# Tuning a minibinder against a Bacteroidota dehydrogenase

The target is a Bacteroidota dehydrogenase, or possibly one domain of it: MIRKVLTNYIEGRNNGDTARLSSAFHPQADLRSRDEKTGKLMIWPIADYISRFTPGAKINCTGKIISINIAGNAAQAKIKLYYPDKTYADYFNLLKIDEKWVIASKIFSIYPAHQ

The starting binder is an 84-residue minibinder: NSEENRKVTEEELQGIAEKIIKVLVRMMGVEEKKARRVAEEVIKENLEKLLKMNLDEAHELQVKLILKKALGDYGETFLDIFYA

The predicted pose of the binder on its target:
């Protein structure tokens, strides 16, 4: 169940399948990161994140589920996104709401790709 | 030809630009008039090249060029966030 949600995230984002991408998240979810220029918290509400995708446009990225840890109706997961020049580490908080797992938040950091 | 080899249309280029404009305004606080001007300039300056690309290639180039022109040196930093 959680693995399907994470797969919808990976494949939705990488293939411009915005319906599939949207299905992985709670509507009130967000993405958060540290802004490298200012050092401050940057928050990207999920609706704004999804809206930046062009339907059908593919991204040259491979996603891999690294770990899933479940405690009752709460879970955390880690995904690595591999671009040719960079790797993203995504950390997710998930909740089971109305008998469905949804991503409630994502934080991430960015690494240079190994060459 | 297959859809993957189909060249992008001007309508599609404008659609991509609208999404980038929205991100610039909402996430980076760029004034809408500036964001729109930058996007239009990038399309006009690169139109012949963009029309020879498929959707994936055009999207990638437009994002890179618009973010760089709108945000200067920060554009490369934000490009990484854009692809989160």
């Amino acid at each position: 169940m959680i693995r399907k949600v994470l797969t919808n995230y990976i494949e939705g984002r990488n293939n411009g399948d915005t319906a599939r991408l949207s299905s992985a998240f709670h509507p009130q979810a967000d993405l958060r990161s540290r802004d490298e220029k200012t050092g401050k918290l940057m928050i990207w509400p999920i609706a704004d994140y999804i809206s930046r995708f062009t339907p059908g446009a593919k991204i040259n990225c491979t996603g891999k589920i690294i770990s899933i840890n479940i405690a009752g109706n709460a879970a955390q997961a880690k995904i690595k996104l591999y671009y040719p020049d960079k790797t993203y580490a995504d950390y997710f908080n998930l909740l089971k709401i109305d008998e469905k797992w949804v991503i409630a938040s994502k934080i991430f950091s960015i690494y240079p790709a190994h060459q | 030809n297959s859809e993957e080899n189909r060249k992008v249309t001007e309508e599609e280029l404008q659609g991509i630009a609208e999404k980038i404009i929205k991100v610039l305004v909402r996430m980076m606080g760029v004034e809408e008039k500036k964001a729109r001007r930058v996007a239009e300039e990038v399309i006009k300056e690169n139109l012949e090249k963009l029309l020879k690309m498929n959707l994936d290639e055009a999207h990638e180039l437009q994002v890179k060029l618009i973010l760089k022109k709108a945000l200067g040196d920060y554009g490369e930093t934000f490009l990484d966030i854009f692809y989160a």

The site spans strands and loops of the target. Binder helix 1 lies across target W44, D48 and R52, and helix 3 meets the target loop from T54 to K58. Helix 4 and the binder's tail run from target D35 and M42 toward R13 and Y88.

All structures and binding outcomes here are computed predictions, with no experiment behind them. Each round alters the best design so far, called the parent sequence, and substitutions carry forward only when the variant improves on it.

## The R52 patch and its neighboring loop

Round 1 changes L to M at position 55 and F to M at position 82. Binder L55 rests against target T54 and A57, while F82 contacts target R52 and hydrogen bonds to it through the backbone.

The mutant is predicted to bind far less avidly than the parent sequence. It cannot be placed reliably on the target, so contacts offer no explanation. Flexible methionines may be poor stand-ins for a branched side chain and a flat ring.

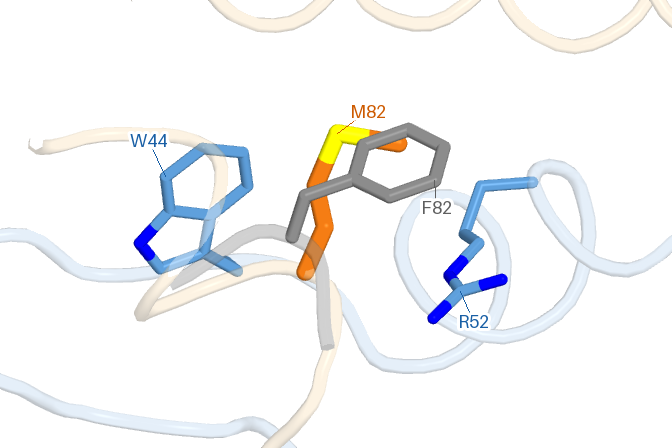
F to M at position 82, with the old side chain in gray, the new one in orange, and target W44 and R52 in blue. In every panel, a dashed line is a polar contact in that particular model; a bond that most other predictions lack is treated as absent in the text.

Round 2 changes K to R at position 19 and M to I at position 27, both in helix 1. K19 lies against target R52, F53 and T54, and M27 against target W44.

The variant probably binds better, by prediction, and becomes the parent sequence. R19 keeps target R52 and T54, while I27 reaches D48 as well as W44. The helix may sit more snugly, though either substitution could be responsible.

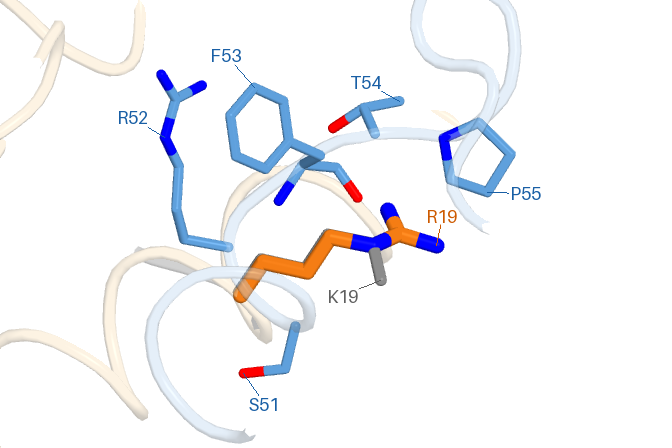
K to R at position 19, beside target R52, F53 and T54.

Round 3 changes D to S at position 56 and H to A at position 59, in helix 3. D56 touches target K58 and hydrogen bonds to its backbone, while H59 only grazes target R52 and T54.

The predicted affinity exceeds that of the parent sequence, and both substitutions are kept. S56 preserves the hydrogen bond and adds contact with target A57, while A59 just brushes the loop. Smaller side chains plausibly let helix and loop fit together more easily.

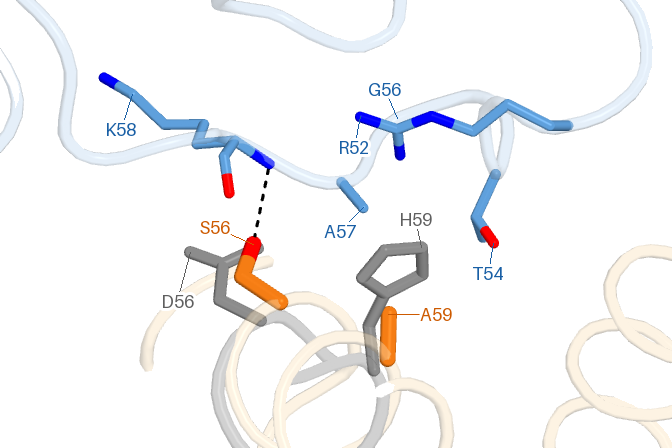
D to S at position 56 and H to A at position 59, near target T54, A57 and K58.

Round 4 changes I to K at position 27 and F to T at position 82. I27 contacts target W44 and D48, and F82 sits against target W44 and R52.

If this pair goes ahead, the parent sequence is expected to be much the better binder. No dependable bound arrangement emerges. Threonine cannot cover the surface that a phenyl ring does, which is one possible cause.

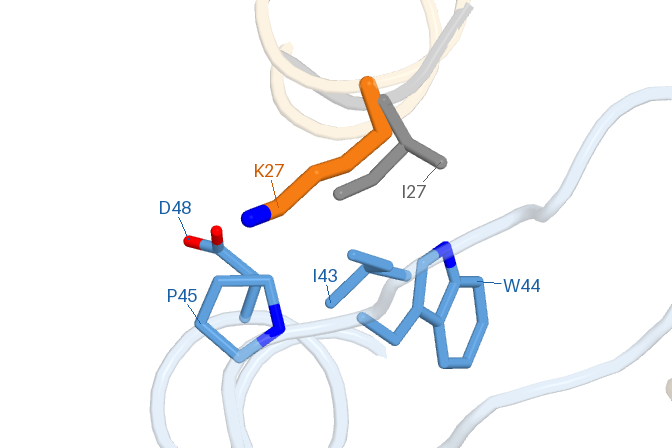
I to K at position 27, overlaid on the earlier design's pose, near target W44 and D48.

## The charged patches and the binder's tail

Round 5 changes R to Q at position 19 and R to D at position 26. R19 lies along target R52, T54 and P55, and R26 forms a salt bridge with target D48.

The computed binding outcome, relative to the parent sequence, is a large loss. Q19 hydrogen bonds to target T54 and the F53 backbone, but D26 puts a negative charge beside target D48. Trading attraction for repulsion probably outweighs the new bonds.

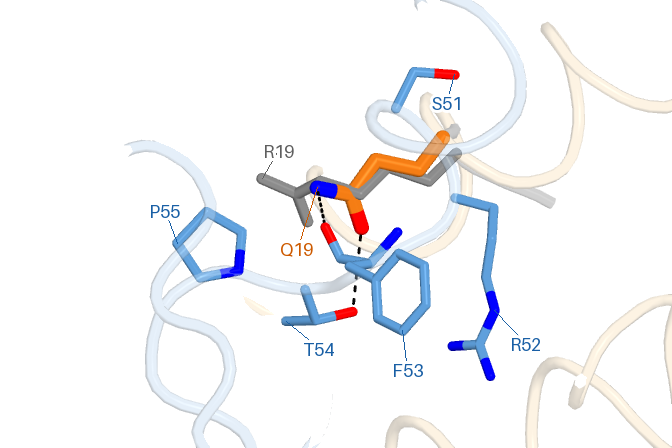
R to Q at position 19, beside target R52, F53, T54 and P55.

Round 6 changes A to D at position 59 and Y to W at position 74. A59 skims target T54 and A57. Y74, in helix 4, hydrogen bonds to target D35 and leans on K37.

With these in place, the target is predicted to be engaged far worse than by the parent sequence. The complex is too uncertain to read contacts from. Tryptophan lacks tyrosine's hydroxyl, and aspartate adds a charge close to the loop, so either might interfere.

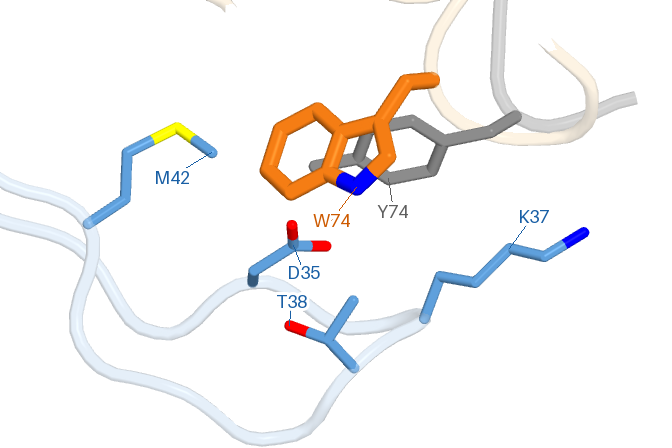
Y to W at position 74, overlaid on the earlier design's pose, near target D35 and K37.

Round 7 changes D to L at position 80 and A to G at position 84. D80 touches target K86 and makes a backbone hydrogen bond to Y88. The terminal A84 touches target Y88 and F108, and its backbone bonds to R13 and Y49.

The mutant is expected to bind about as well as the parent sequence, which stays. The backbone bonds survive, L80 contacts target K86 and I110, and G84 trades its packing for a bond to target K106. These positions may work largely through the main chain.

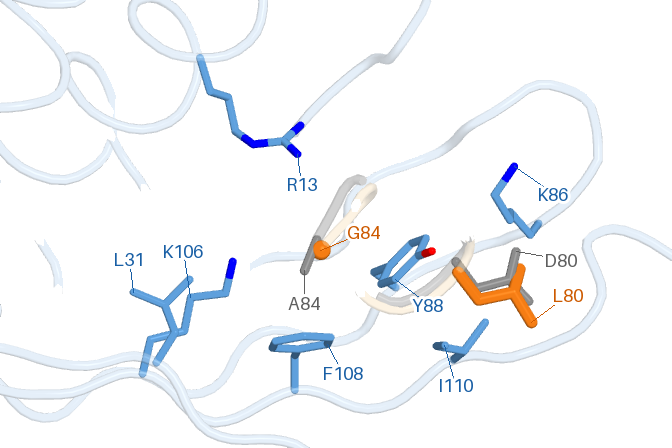
D to L at position 80 and A to G at position 84, among target R13, K86, Y88, K106 and I110.

Round 8 changes I to G at position 27 and I to L at position 81. I27 covers target W44 and D48, while I81, in helix 4, meets target M42.

This variant is predicted to bind worse. L81 reaches target M42, W44 and F108, but G27 makes no lasting contact, and binder R19 loses target R52. Glycine removes the side chain and tends to loosen helices, which may account for the decline.

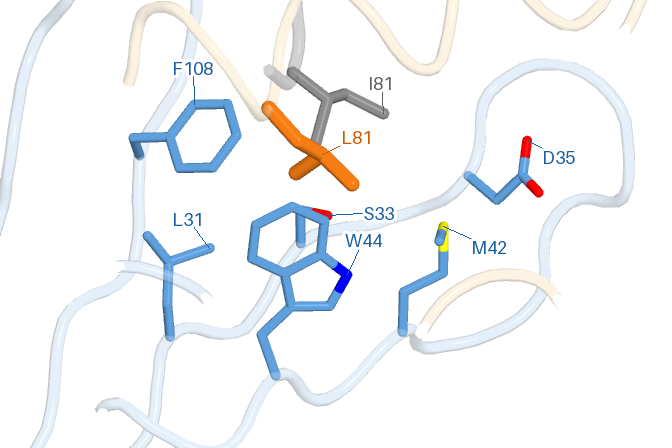
I to L at position 81, near target M42, W44 and F108.

## The helices around W44 and D48

Round 9 changes I to L at position 16 and R to K at position 26, both in helix 1. I16 touches target T54, and R26 pairs with target D48.

The modelled affinity trails that of the parent sequence by a wide margin. Yet L16 still touches target T54 and K26 still bridges to D48, so the contacts do not explain the result. Conservative substitutions are not necessarily harmless.

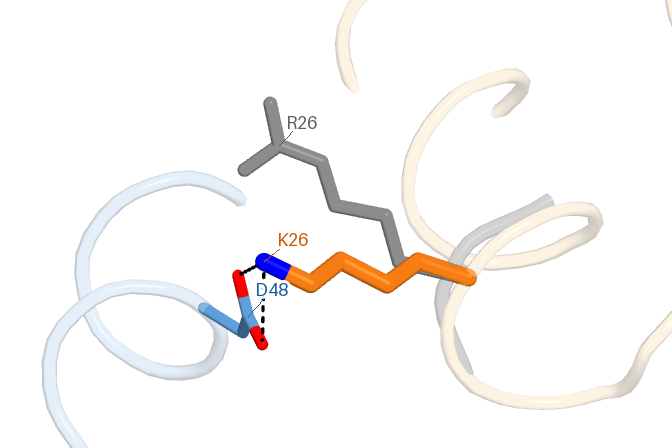
R to K at position 26, beside target D48.

Round 10 changes L to I at position 13 and M to A at position 28, again in helix 1. L13 has no consistent contact with the target, and M28 only brushes target M42.

If these go ahead, the parent sequence is predicted to be outperformed, so both are adopted. Neither new residue holds a contact with the target, although binder D80 gains one with target I110. The benefit may be indirect, perhaps through how the binder's helices settle together.

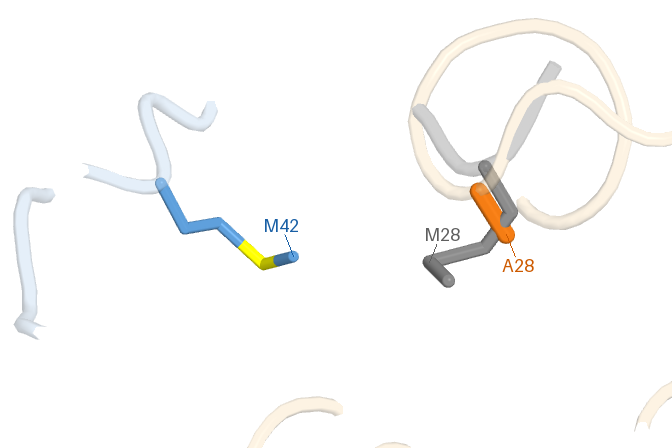
M to A at position 28, near target M42.

Round 11 changes D to S at position 80 and F to I at position 82. D80 now forms a salt bridge with target K86 and touches I110, while F82 lies against target W44 and R52.

Against the parent sequence, the predicted binding outcome is a loss. S80 retains only its backbone bond to target Y88, whereas I82 keeps the same partners as before. Since leucine is tolerated at position 80 in round 7, lost bulk there or the missing ring at 82 seems a likelier cause than charge alone.

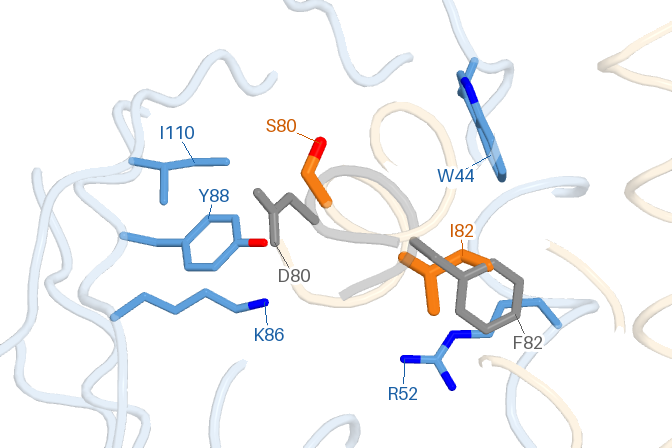
D to S at position 80 and F to I at position 82, with target W44, R52, K86 and I110.

Round 12 changes V to L at position 23 and L to R at position 55. V23 nestles against target W44 and R52, and L55 against target T54, G56 and A57.

With this pair in place, modelled engagement is far worse than with the parent sequence. L23 adds contact with target D48, but R55 only skims the loop. A long, charged side chain may fit that loop poorly, and leucine could crowd the space that valine fills.

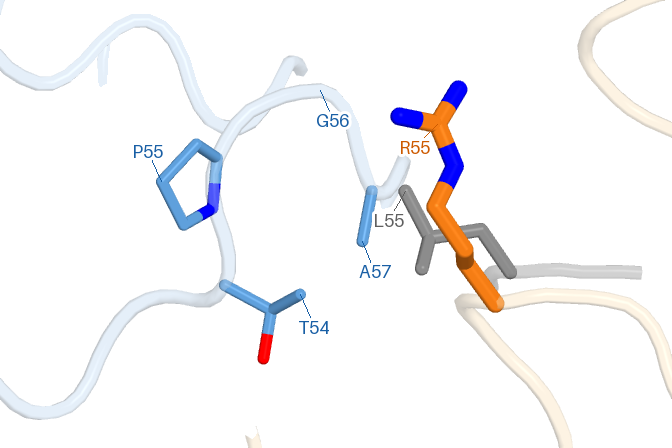
L to R at position 55, along target T54, P55, G56 and A57.

Round 13 changes E to N at position 3 and I to R at position 27. E3, in the binder's opening loop, has no stable partner on the target. I27 contacts target W44 and D48.

The mutant is expected to bind more avidly than the parent sequence and replaces it. N3 hydrogen bonds to the backbone of target G56. R27 still covers target W44, and adds a salt bridge to D48 and a hydrogen bond to the I43 backbone. Arginine seems suited to an aromatic surface beside an acid, though N3 may share the credit.

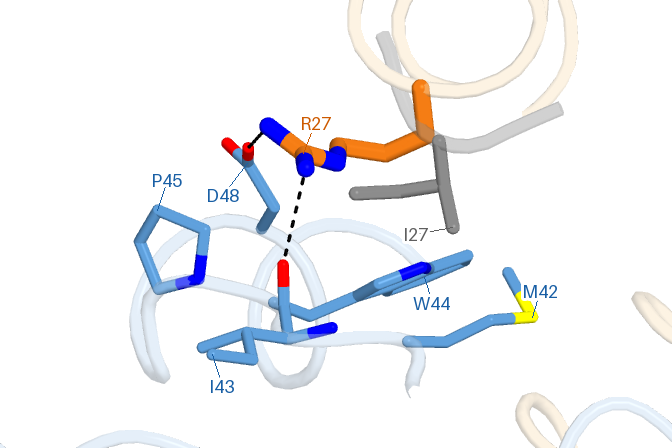
I to R at position 27, beside target I43, W44 and D48.

## Helix 4 and the K58 loop

Round 14 changes D to W at position 73 and Y to M at position 83. D73 grazes target K37. Binder Y83 rests against target I59, Y83 and Y88, and its backbone bonds to target R13 and Y83.

The variant is predicted to bind about equally and is not carried forward. W73 contacts target E36 and K37, while M83 loses target I59 but keeps the backbone bonds. Those bonds may matter more than the ring, or the substitutions may offset each other.

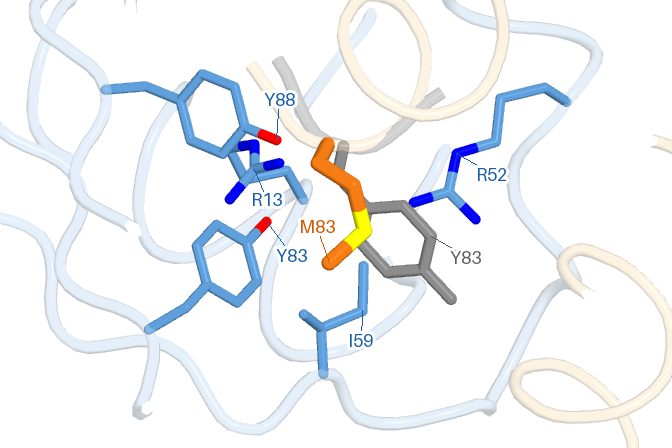
Y to M at binder position 83, among target R13, I59, Y83 and Y88.

Round 15 changes R to K at position 27 and Y to E at position 74. R27 engages target I43, W44 and D48, and Y74 engages target D35 and K37.

The computed affinity falls far short of that of the parent sequence. K27 keeps the salt bridge but loses the bond to target I43. E74 pairs with target K37 but gives up D35. Salt bridges apparently do not make up for the lost hydrogen bonds and aromatic surface.

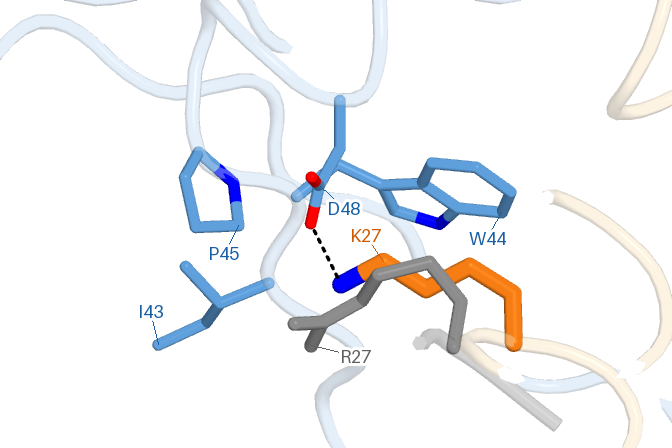
R to K at position 27, beside target I43, W44 and D48.

Round 16 changes S to Y at position 56 and I to L at position 81. S56 touches target A57 and bonds to the K58 backbone, while I81 now contacts target L31, M42 and W44.

If these go ahead, the parent sequence is predicted to remain the better binder by far. Y56 spreads over target K58, I59 and N60 without the hydrogen bond, and L81 exchanges target L31 for F108. The missing bond is a plausible cost, but L81 also features in the loss in round 8.

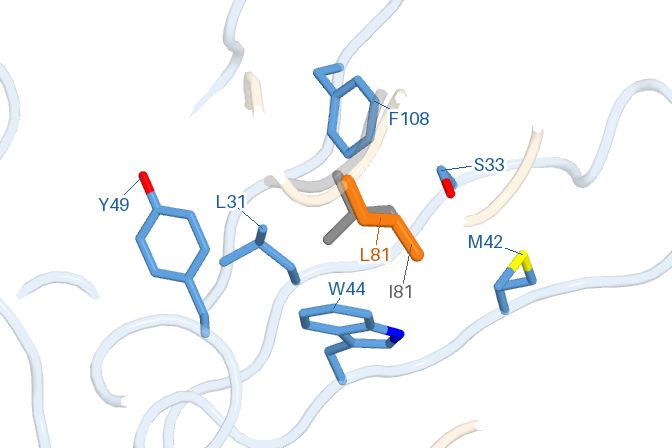
I to L at position 81, among target L31, M42, W44 and F108.

Round 17 changes E to Y at position 4 and S to F at position 56. E4, in the opening loop, touches target K58, whose backbone bonds to binder S56.

With both in place, the target is expected to be engaged worse than by the parent sequence. Y4 still touches target K58, and F56 contacts K58, I59 and N60 without the bond. This again suggests that a ring is a poor exchange for serine's hydrogen bond.

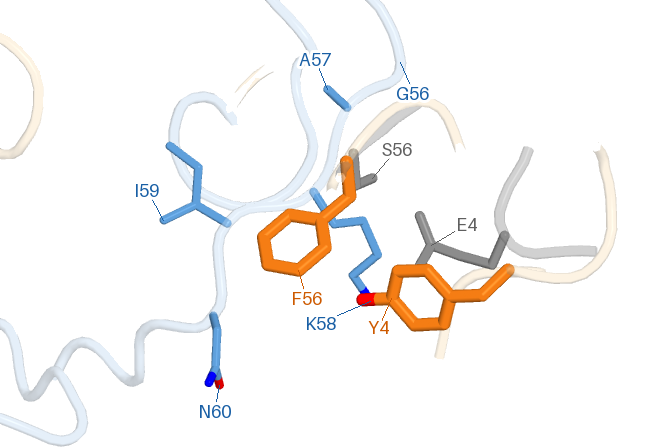
E to Y at position 4 and S to F at position 56, near target K58, I59 and N60.

## The interface as a whole

The best design comes from round 13 and is predicted to bind far better than the starting binder: NSNENRKVTEEEIQGIAERIIKVLVRRAGVEEKKARRVAEEVIKENLEKLLKMNLSEAAELQVKLILKKALGDYGETFLDIFYA

It carries N3, I13, R19, R27, A28, S56 and A59 in place of the original residues.

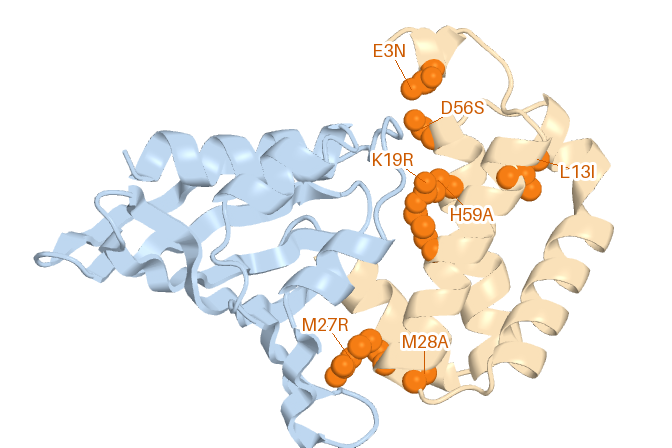
The final complex, with the target in pale blue, the binder in pale orange, and side chains that differ from the start as orange spheres.

Because substitutions come in pairs, single-position preferences are inferences. In helix 1, the predictions favor a compact valine at 23 against target W44 and R52, and arginines at 26 and 27 facing target D48. Along the target's T54 to K58 loop, they favor binder R19, a hydrophobic L55, a small A59, and hydrogen bonds from N3 and S56 to the target backbone.

In helix 4, they favor tyrosine at 74 for target D35, isoleucine at 81 for target L31, M42 and W44, and phenylalanine at 82 for target W44 and R52. Binder positions 80, 83 and 84 supply backbone hydrogen bonds and tolerate some side-chain variety, although 80 may need some bulk.

The predictions argue against an acid facing target D48, lysine at 26 or 27, glycine at 27, charged residues at 55 or 59, aromatic rings at 56, and the replacements tried for binder Y74, I81 and F82.